Interviewer: The target is a response regulator transcription factor from Chloroflexota.

Target sequence: MARAEAVLRRVKGKVQQVLTRGAITLNETTGAVTVDDEPVALSQAQMALLATFMRHPNQVLTREQLISLTFSNDFEGFDRAIDSQIARLRKQINRDGREPIQTVYGAGYRFVSEDA

Starting minibinder: PSPREIQRRLLDRLDDDDVGAALDFMHEKAQALRRSDDPAEVRARFPSEFIRFLLERLERRAQ

Designer: All structures and binding effects here are computed estimates that only experiments could confirm.

Interviewer: What happens with Q7M+H27N+F50W?

Designer: These span the binder's three helices. Gln7 rests against the target's Phe75 and Phe78, His27 against Ala48 and Phe71, and Phe50 against Phe78. The mutant ranks lower, with no reliable binding pose. All three positions face target aromatic rings, so any could be responsible.

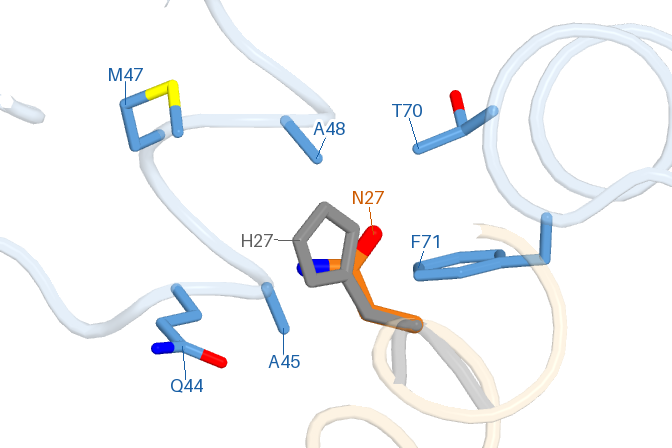
H27N near target Ala48 and Phe71, with the old side chain gray, the new one orange and target residues blue. Dashes in these pictures mark polar contacts in a single prediction; a bond that most other predictions lack is treated as absent in the text.

Interviewer: And Q7E+D16P+R34F?

Designer: Gln7 changes again, along with second-helix Asp16, which grazes target Ser84, Gln85 and Arg88, and Arg34, which grazes Thr70 and Ser72. This underperforms in silico and gives no dependable pose. A charge beside the target's phenylalanines may be unfavorable.

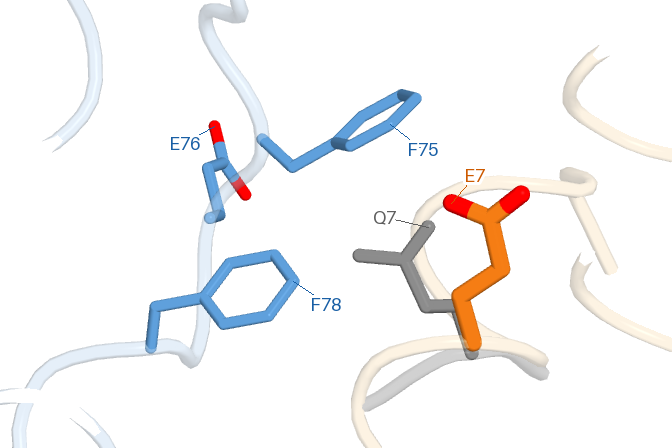
Q7E near target Phe75 and Phe78, overlaid on the earlier design's pose.

Interviewer: How about D16E+D24E+F46L?

Designer: Binder Asp16 is peripheral, Asp24 hydrogen-bonds to the target's Ala45 backbone, and Phe46 leans on its Phe75. The ranking is essentially unchanged, so the starting sequence remains the working design. The longer glutamates add bonds, Glu16 to target Arg80, Ser84 and Arg88, and Glu24 to Ser43. Weaker packing by Leu46 and Gln7 may offset them.

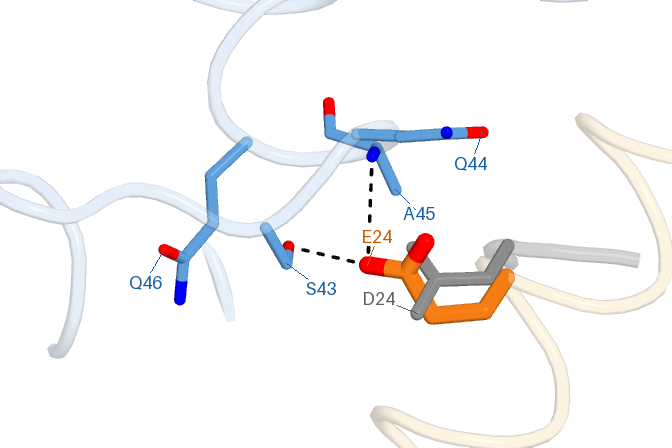
D24E beside target Ser43 and Ala45.

Interviewer: What about D16E+D17M+V19T?

Designer: Next to binder Asp16, Asp17 forms a salt bridge with target Arg88, while Val19 sits on Ala81. The mutant ranks lower and cannot be placed confidently. Removing the charge pair or making position 19 more polar could be the cost.

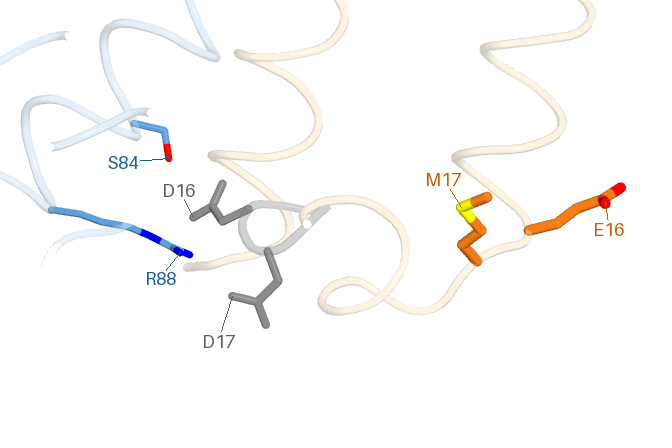
D16E and D17M near target Ser84 and Arg88, overlaid on the earlier design's pose.

Interviewer: And Q7A+H27Y+D37E?

Designer: Gln7 and His27 face the target's phenylalanines, while loop residue Asp37 has no lasting contact. This ranks far higher and becomes the working design. Tyr27 keeps target Ala48 and Phe71 and adds Met47. Ala7 retains Phe75, and binder Arg4 now engages Asp74 and Phe75. The larger ring probably covers this nonpolar patch better, though alanine may contribute too.

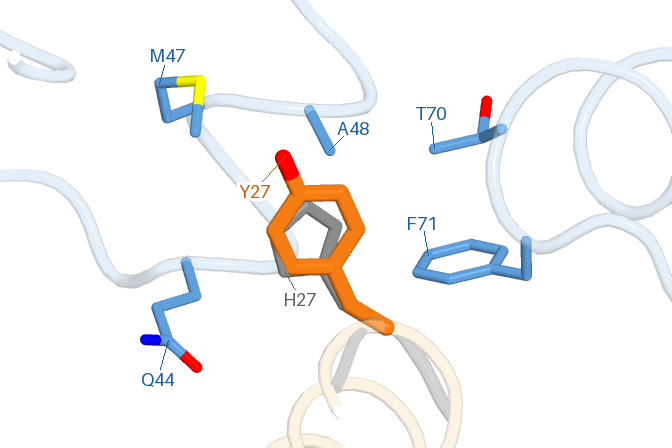
H27Y among target Met47, Ala48 and Phe71.

Interviewer: What does G20D+L23F+K29I do?

Designer: In the second helix, Gly20 brushes target Gln85, Leu23 nestles among Phe71, Phe78, Ala81 and Gln85, and Lys29 has no steady partner. It ranks below the working design. Yet Asp20 bonds to target Gln85 and Arg88, Phe23 reaches Ala45 and Ile82, and Ile29 meets Phe75. Binder Asp16 loses its bridge to Arg80, but the contacts offer no clear explanation.

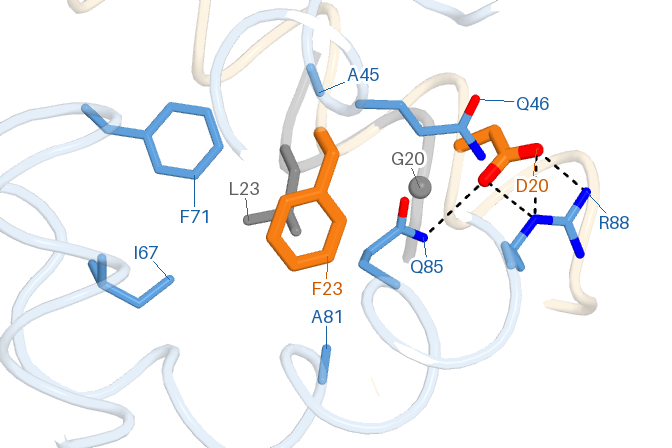
L23F and G20D near target Phe71, Gln85 and Arg88.

Interviewer: And P3L+R8P+A30S?

Designer: Binder Pro3 is off the interface, Arg8 touches target Gly77, and Ala30 touches Phe71. The mutant ranks about level and is not kept. Pro8 contacts Gly77 and Phe78, and Ser30 still meets Phe71, so these positions seem to have some latitude.

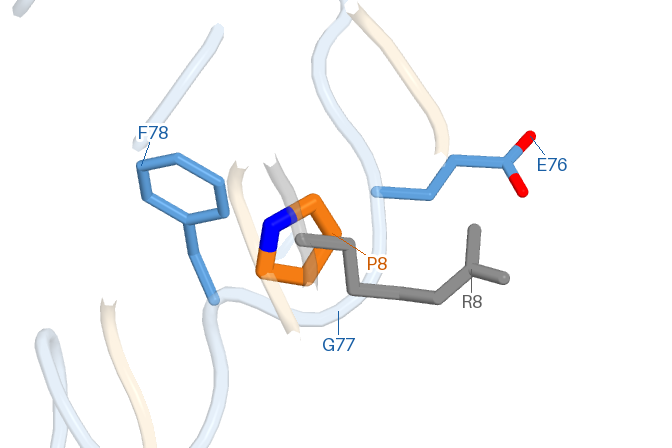
R8P beside target Gly77 and Phe78.

Interviewer: How does R8Y+D15M+M26F fare?

Designer: Arg8 lies on target Gly77, loop residue Asp15 skims Arg80, and Met26 fits against Phe71, Asn73 and Phe78. It underperforms badly in silico, leaving no trustworthy pose. A rigid ring may not fit where flexible methionine does, though that change is not isolated.

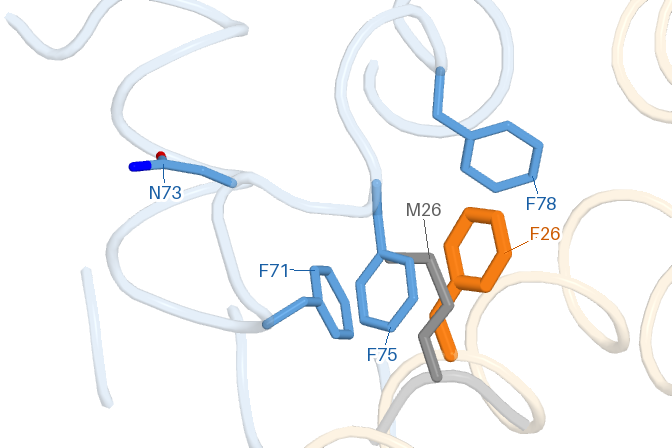
M26F among target Phe71, Asn73, Phe75 and Phe78.

Interviewer: What about D16W+R34H+F46T?

Designer: Binder Asp16 pairs with target Arg80 in the working design, Arg34 just reaches Ser72, and Phe46 covers Phe75. The mutant ranks much lower, without a confident pose. It gives up both an acid and a large nonpolar side chain, and either could matter.

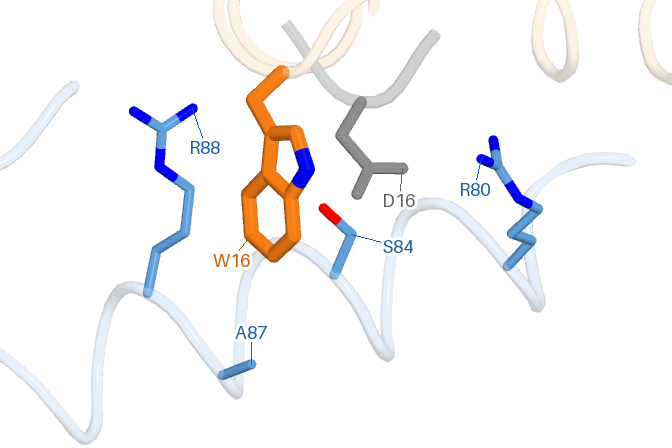
D16W near target Arg80, Ser84 and Arg88.

Interviewer: And A7Q+D12Q+Y27I?

Designer: Ala7 touches target Phe75, Asp12 lightly meets Gly77 and Arg80, and Tyr27 spans Met47, Ala48 and Phe71. The ranking falls sharply, and no reliable pose emerges. This fits the earlier gain coming from Ala7, Tyr27 or both, without separating them.

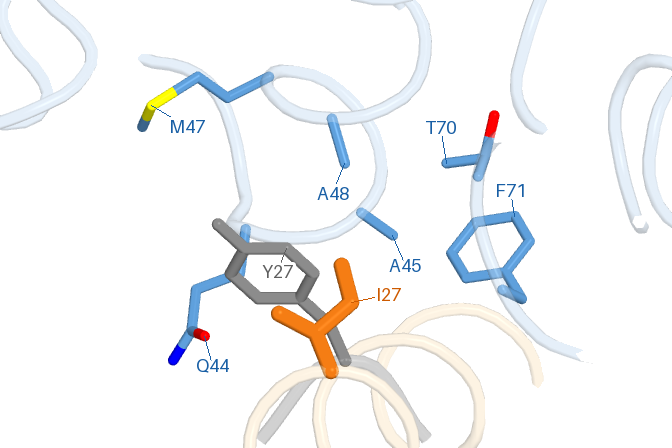
Y27I near target Met47, Ala48 and Phe71.

Interviewer: What comes of R8N+D12P+F46I?

Designer: Arg8 and Asp12 face the target loop around Gly77, and Phe46 lies on its Phe75. This one underperforms in silico. Asn8 hydrogen-bonds to the Gly77 backbone, but Ile46 leaves Phe75, and binder Leu14 and Asp16 lose their bonds to Arg80. Proline may distort the end of the first helix.

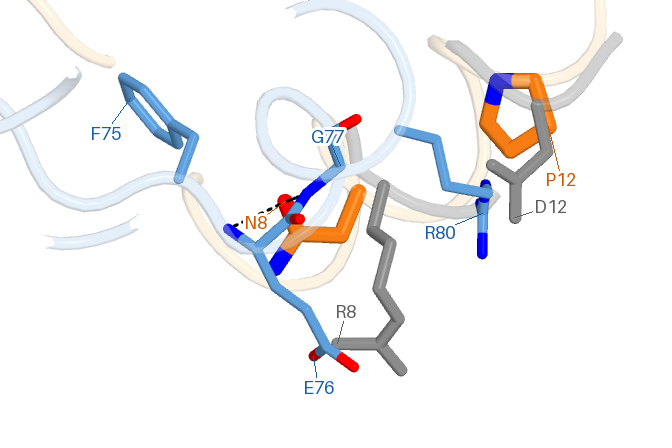
R8N and D12P near target Glu76, Gly77 and Arg80.

Interviewer: And P3L+L11F+F46L?

Designer: Pro3 has no partner, Leu11 touches target Phe78 and bonds through its backbone to Arg80, and Phe46 touches Phe75. The mutant outperforms the working design in silico and replaces it. Phe11 adds target Ala81, Leu46 contacts Asp74 and Phe75, and binder Arg4 switches to backbone bonds with Asp74 and Glu76. P3L and F46L each appeared in a level mutant, making the broader Phe11 the likeliest contributor.

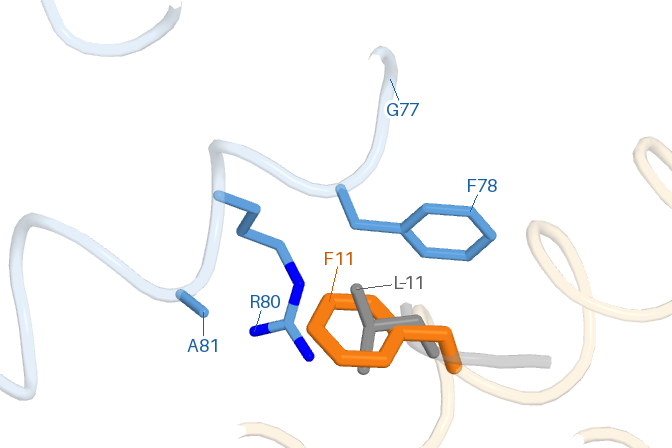
L11F beside target Phe78, Arg80 and Ala81.

Interviewer: How about D16P+V19F+K29I?

Designer: Along the second helix, Asp16 now grazes target Ser84 and Arg88, Val19 sits on Ala81, and Lys29 grazes Phe75. It ranks higher, and all three substitutions enter the working design. Phe19 lies against target Arg80 and Ala81, Ile29 and binder Phe25 meet Phe75, and Pro16 has no steady contact. Binder Asp12 and Asp17 lose their salt bridges, but the backbones of Asp12 and Leu14 bond to Arg80. Nonpolar packing plausibly compensates. D16P and K29I also appeared in lower-ranking mutants, so their company seems to matter.

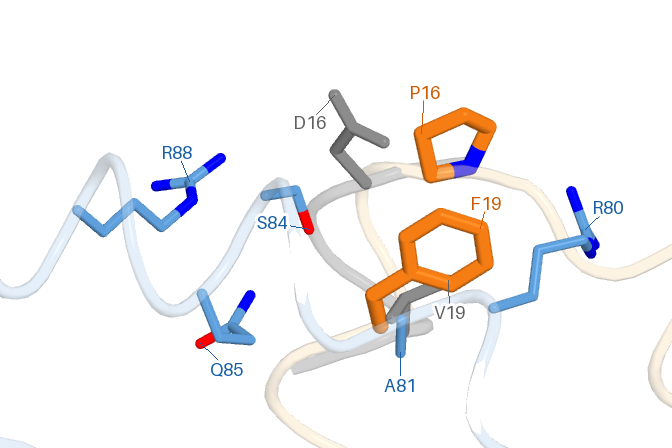
V19F and D16P near target Arg80, Ala81 and Ser84.

Interviewer: What happens with F11Q+F25Y+L46W?

Designer: Phe11 contacts target Phe78 and Arg80, Phe25 contacts Phe75, and Leu46 contacts Asp74 and Phe75. The result ranks far lower. Gln11 keeps only Phe78, Tyr25 disengages, and the binder's backbone bonds to Arg80 disappear. Trp46 adds contacts and the salt bridges return, but apparently neither replaces what is lost.

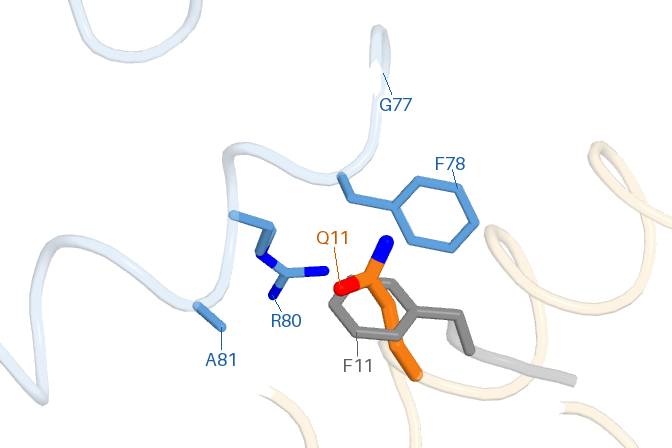
F11Q near target Phe78 and Arg80.

Interviewer: And R4E+F11H+F25V?

Designer: Arg4 hydrogen-bonds to the backbone of target Asp74 and Glu76, while binder Phe11 and Phe25 lie against Phe78 and Phe75 respectively. The mutant underperforms heavily in silico, with no dependable pose. Glutamate cannot donate those bonds and may be repelled by the acidic loop, and both other positions lose nonpolar surface.

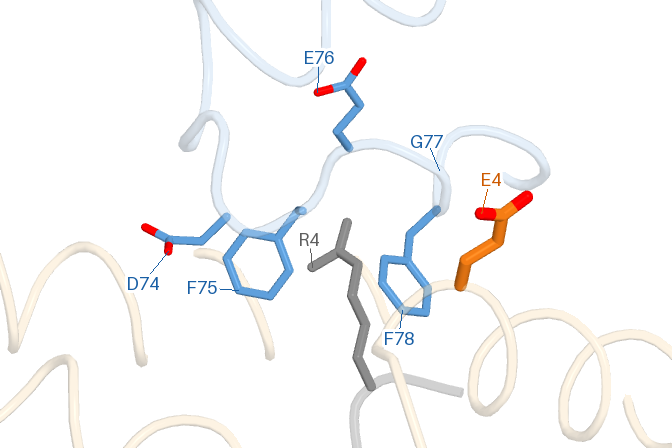
R4E near target Asp74 and Glu76, overlaid on the earlier design's pose.

Interviewer: What about F11R+L23P+Y27I?

Designer: Phe11 meets target Phe78 and Arg80, Leu23 meets Phe71, Ala81 and Gln85, and Tyr27 covers Gln44, Met47, Ala48 and Phe71. It ranks much lower and cannot be placed reliably. Arg11 could repel target Arg80, proline could break the second helix, and isoleucine lacks tyrosine's reach.

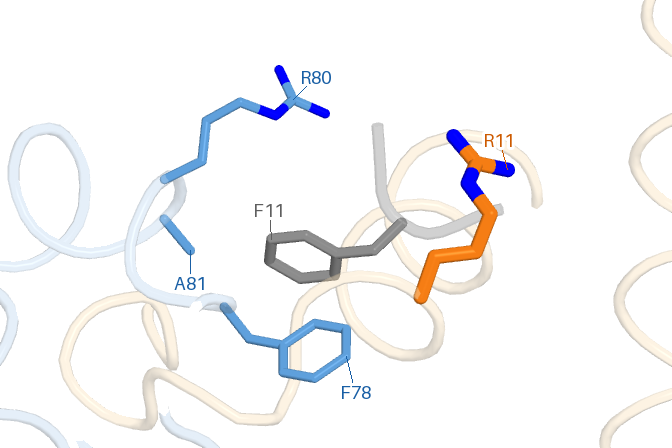
F11R near target Phe78 and Arg80, overlaid on the earlier design's pose.

Interviewer: And D17E+F19I+L23N?

Designer: Asp17 is now unpaired, while binder Phe19 and Leu23 both sit on target Ala81. The ranking drops steeply. Glu17 just reaches Arg88, Ile19 shifts from Ala81 toward Ser84, and Asn23 keeps leucine's neighbors while bonding to the Ala81 backbone. That bond may not repay burying a polar group beside target Phe71.

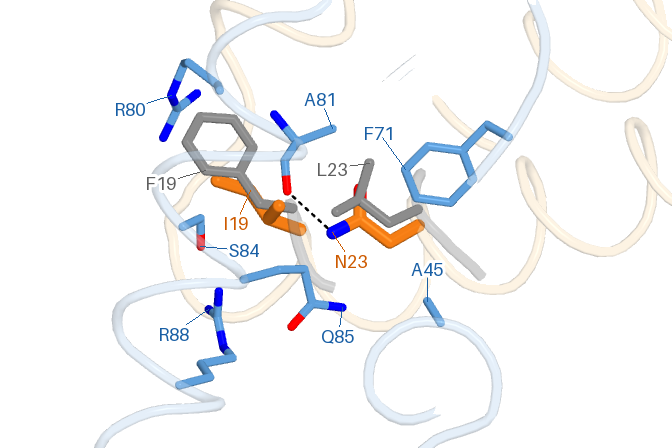
L23N and F19I near target Phe71, Arg80 and Ala81.

Interviewer: How does F19Q+Y27L+I51A do?

Designer: Phe19 covers target Arg80 and Ala81, Tyr27 covers the patch around Met47, and third-helix Ile51 has no steady target contact. This ranks far below the working design. Gln19 loses Arg80 and Leu27 loses Met47, while binder Phe11 and Asp12 lose their backbone bonds to Arg80. Losing the rings is a plausible cause, though Ala51 might also loosen the binder's fold.

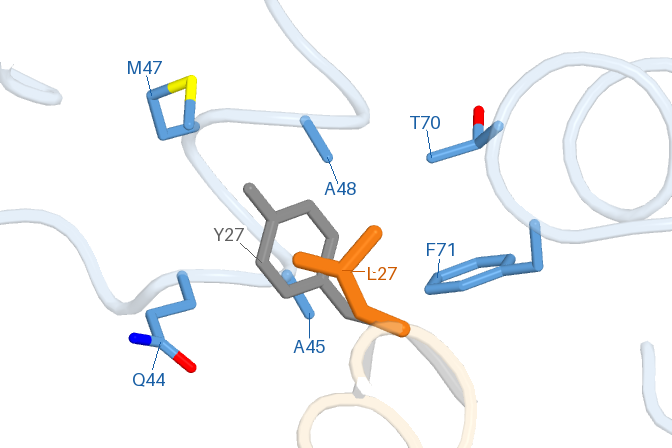
Y27L near target Gln44, Met47, Ala48 and Phe71.

Interviewer: And D15S+A30S+L46K?

Designer: Binder Asp15 has no steady partner, Ala30 touches target Phe71, and Leu46 touches Asp74 and Phe75. It underperforms by a wide margin in silico. Ser15 stays unengaged and Ser30 keeps Phe71, but Lys46 only skims Ser72, and binder Ala7 and Arg8 lose Phe78. Since A30S appeared in a level mutant, lysine beside target Phe75 is the main suspect.

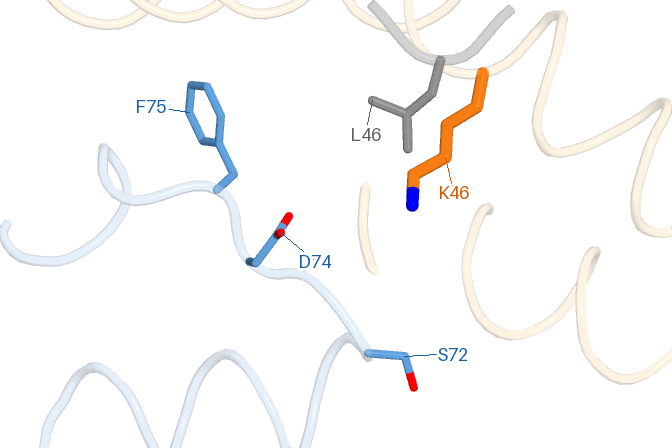
L46K near target Ser72, Asp74 and Phe75.

Interviewer: Which design comes out best overall?

Designer: The one combining Q7A+H27Y+D37E, P3L+L11F+F46L and D16P+V19F+K29I. It ranks far higher than the start, with a confidently predicted interface.

Its sequence: PSLREIARRLFDRLDPDDFGAALDFMYEIAQALRRSEDPAEVRARLPSEFIRFLLERLERRAQ

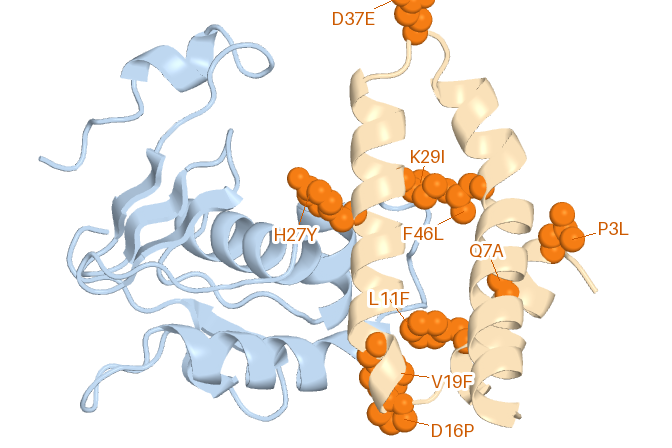
The final complex, with the target pale blue, the binder pale orange and side chains that differ from the start as orange spheres.

Interviewer: So what does this target want from a binder?

Designer: The predictions favor nonpolar cover for its Phe71, Phe75 and Phe78, though substitutions always came in groups, so individual preferences are inferred. Binder Leu23, Met26, Tyr27 and Ala30 surround Phe71, with tyrosine also reaching Met47. Phe25, Ile29, Leu46 and Phe50 gather around Phe75. A small Ala7 and an aromatic Phe11 suit Phe78, and Phe19 suits Arg80 and Ala81.

The favored polar contacts run from binder Arg4 and Arg43 to the acidic loop around target Asp74, from Asp24 to the Ala45 backbone, and from the binder's backbone at 11, 12 and 14 to Arg80. Salt bridges to Arg80 and Arg88 appear dispensable.

The predictions argue against polar replacements at binder positions 11, 19, 23 and 46, giving up the ring at 27, an acid at 4, and phenylalanine at 23 or 26. Extra hydrogen bonds do not appear to make up for lost nonpolar packing.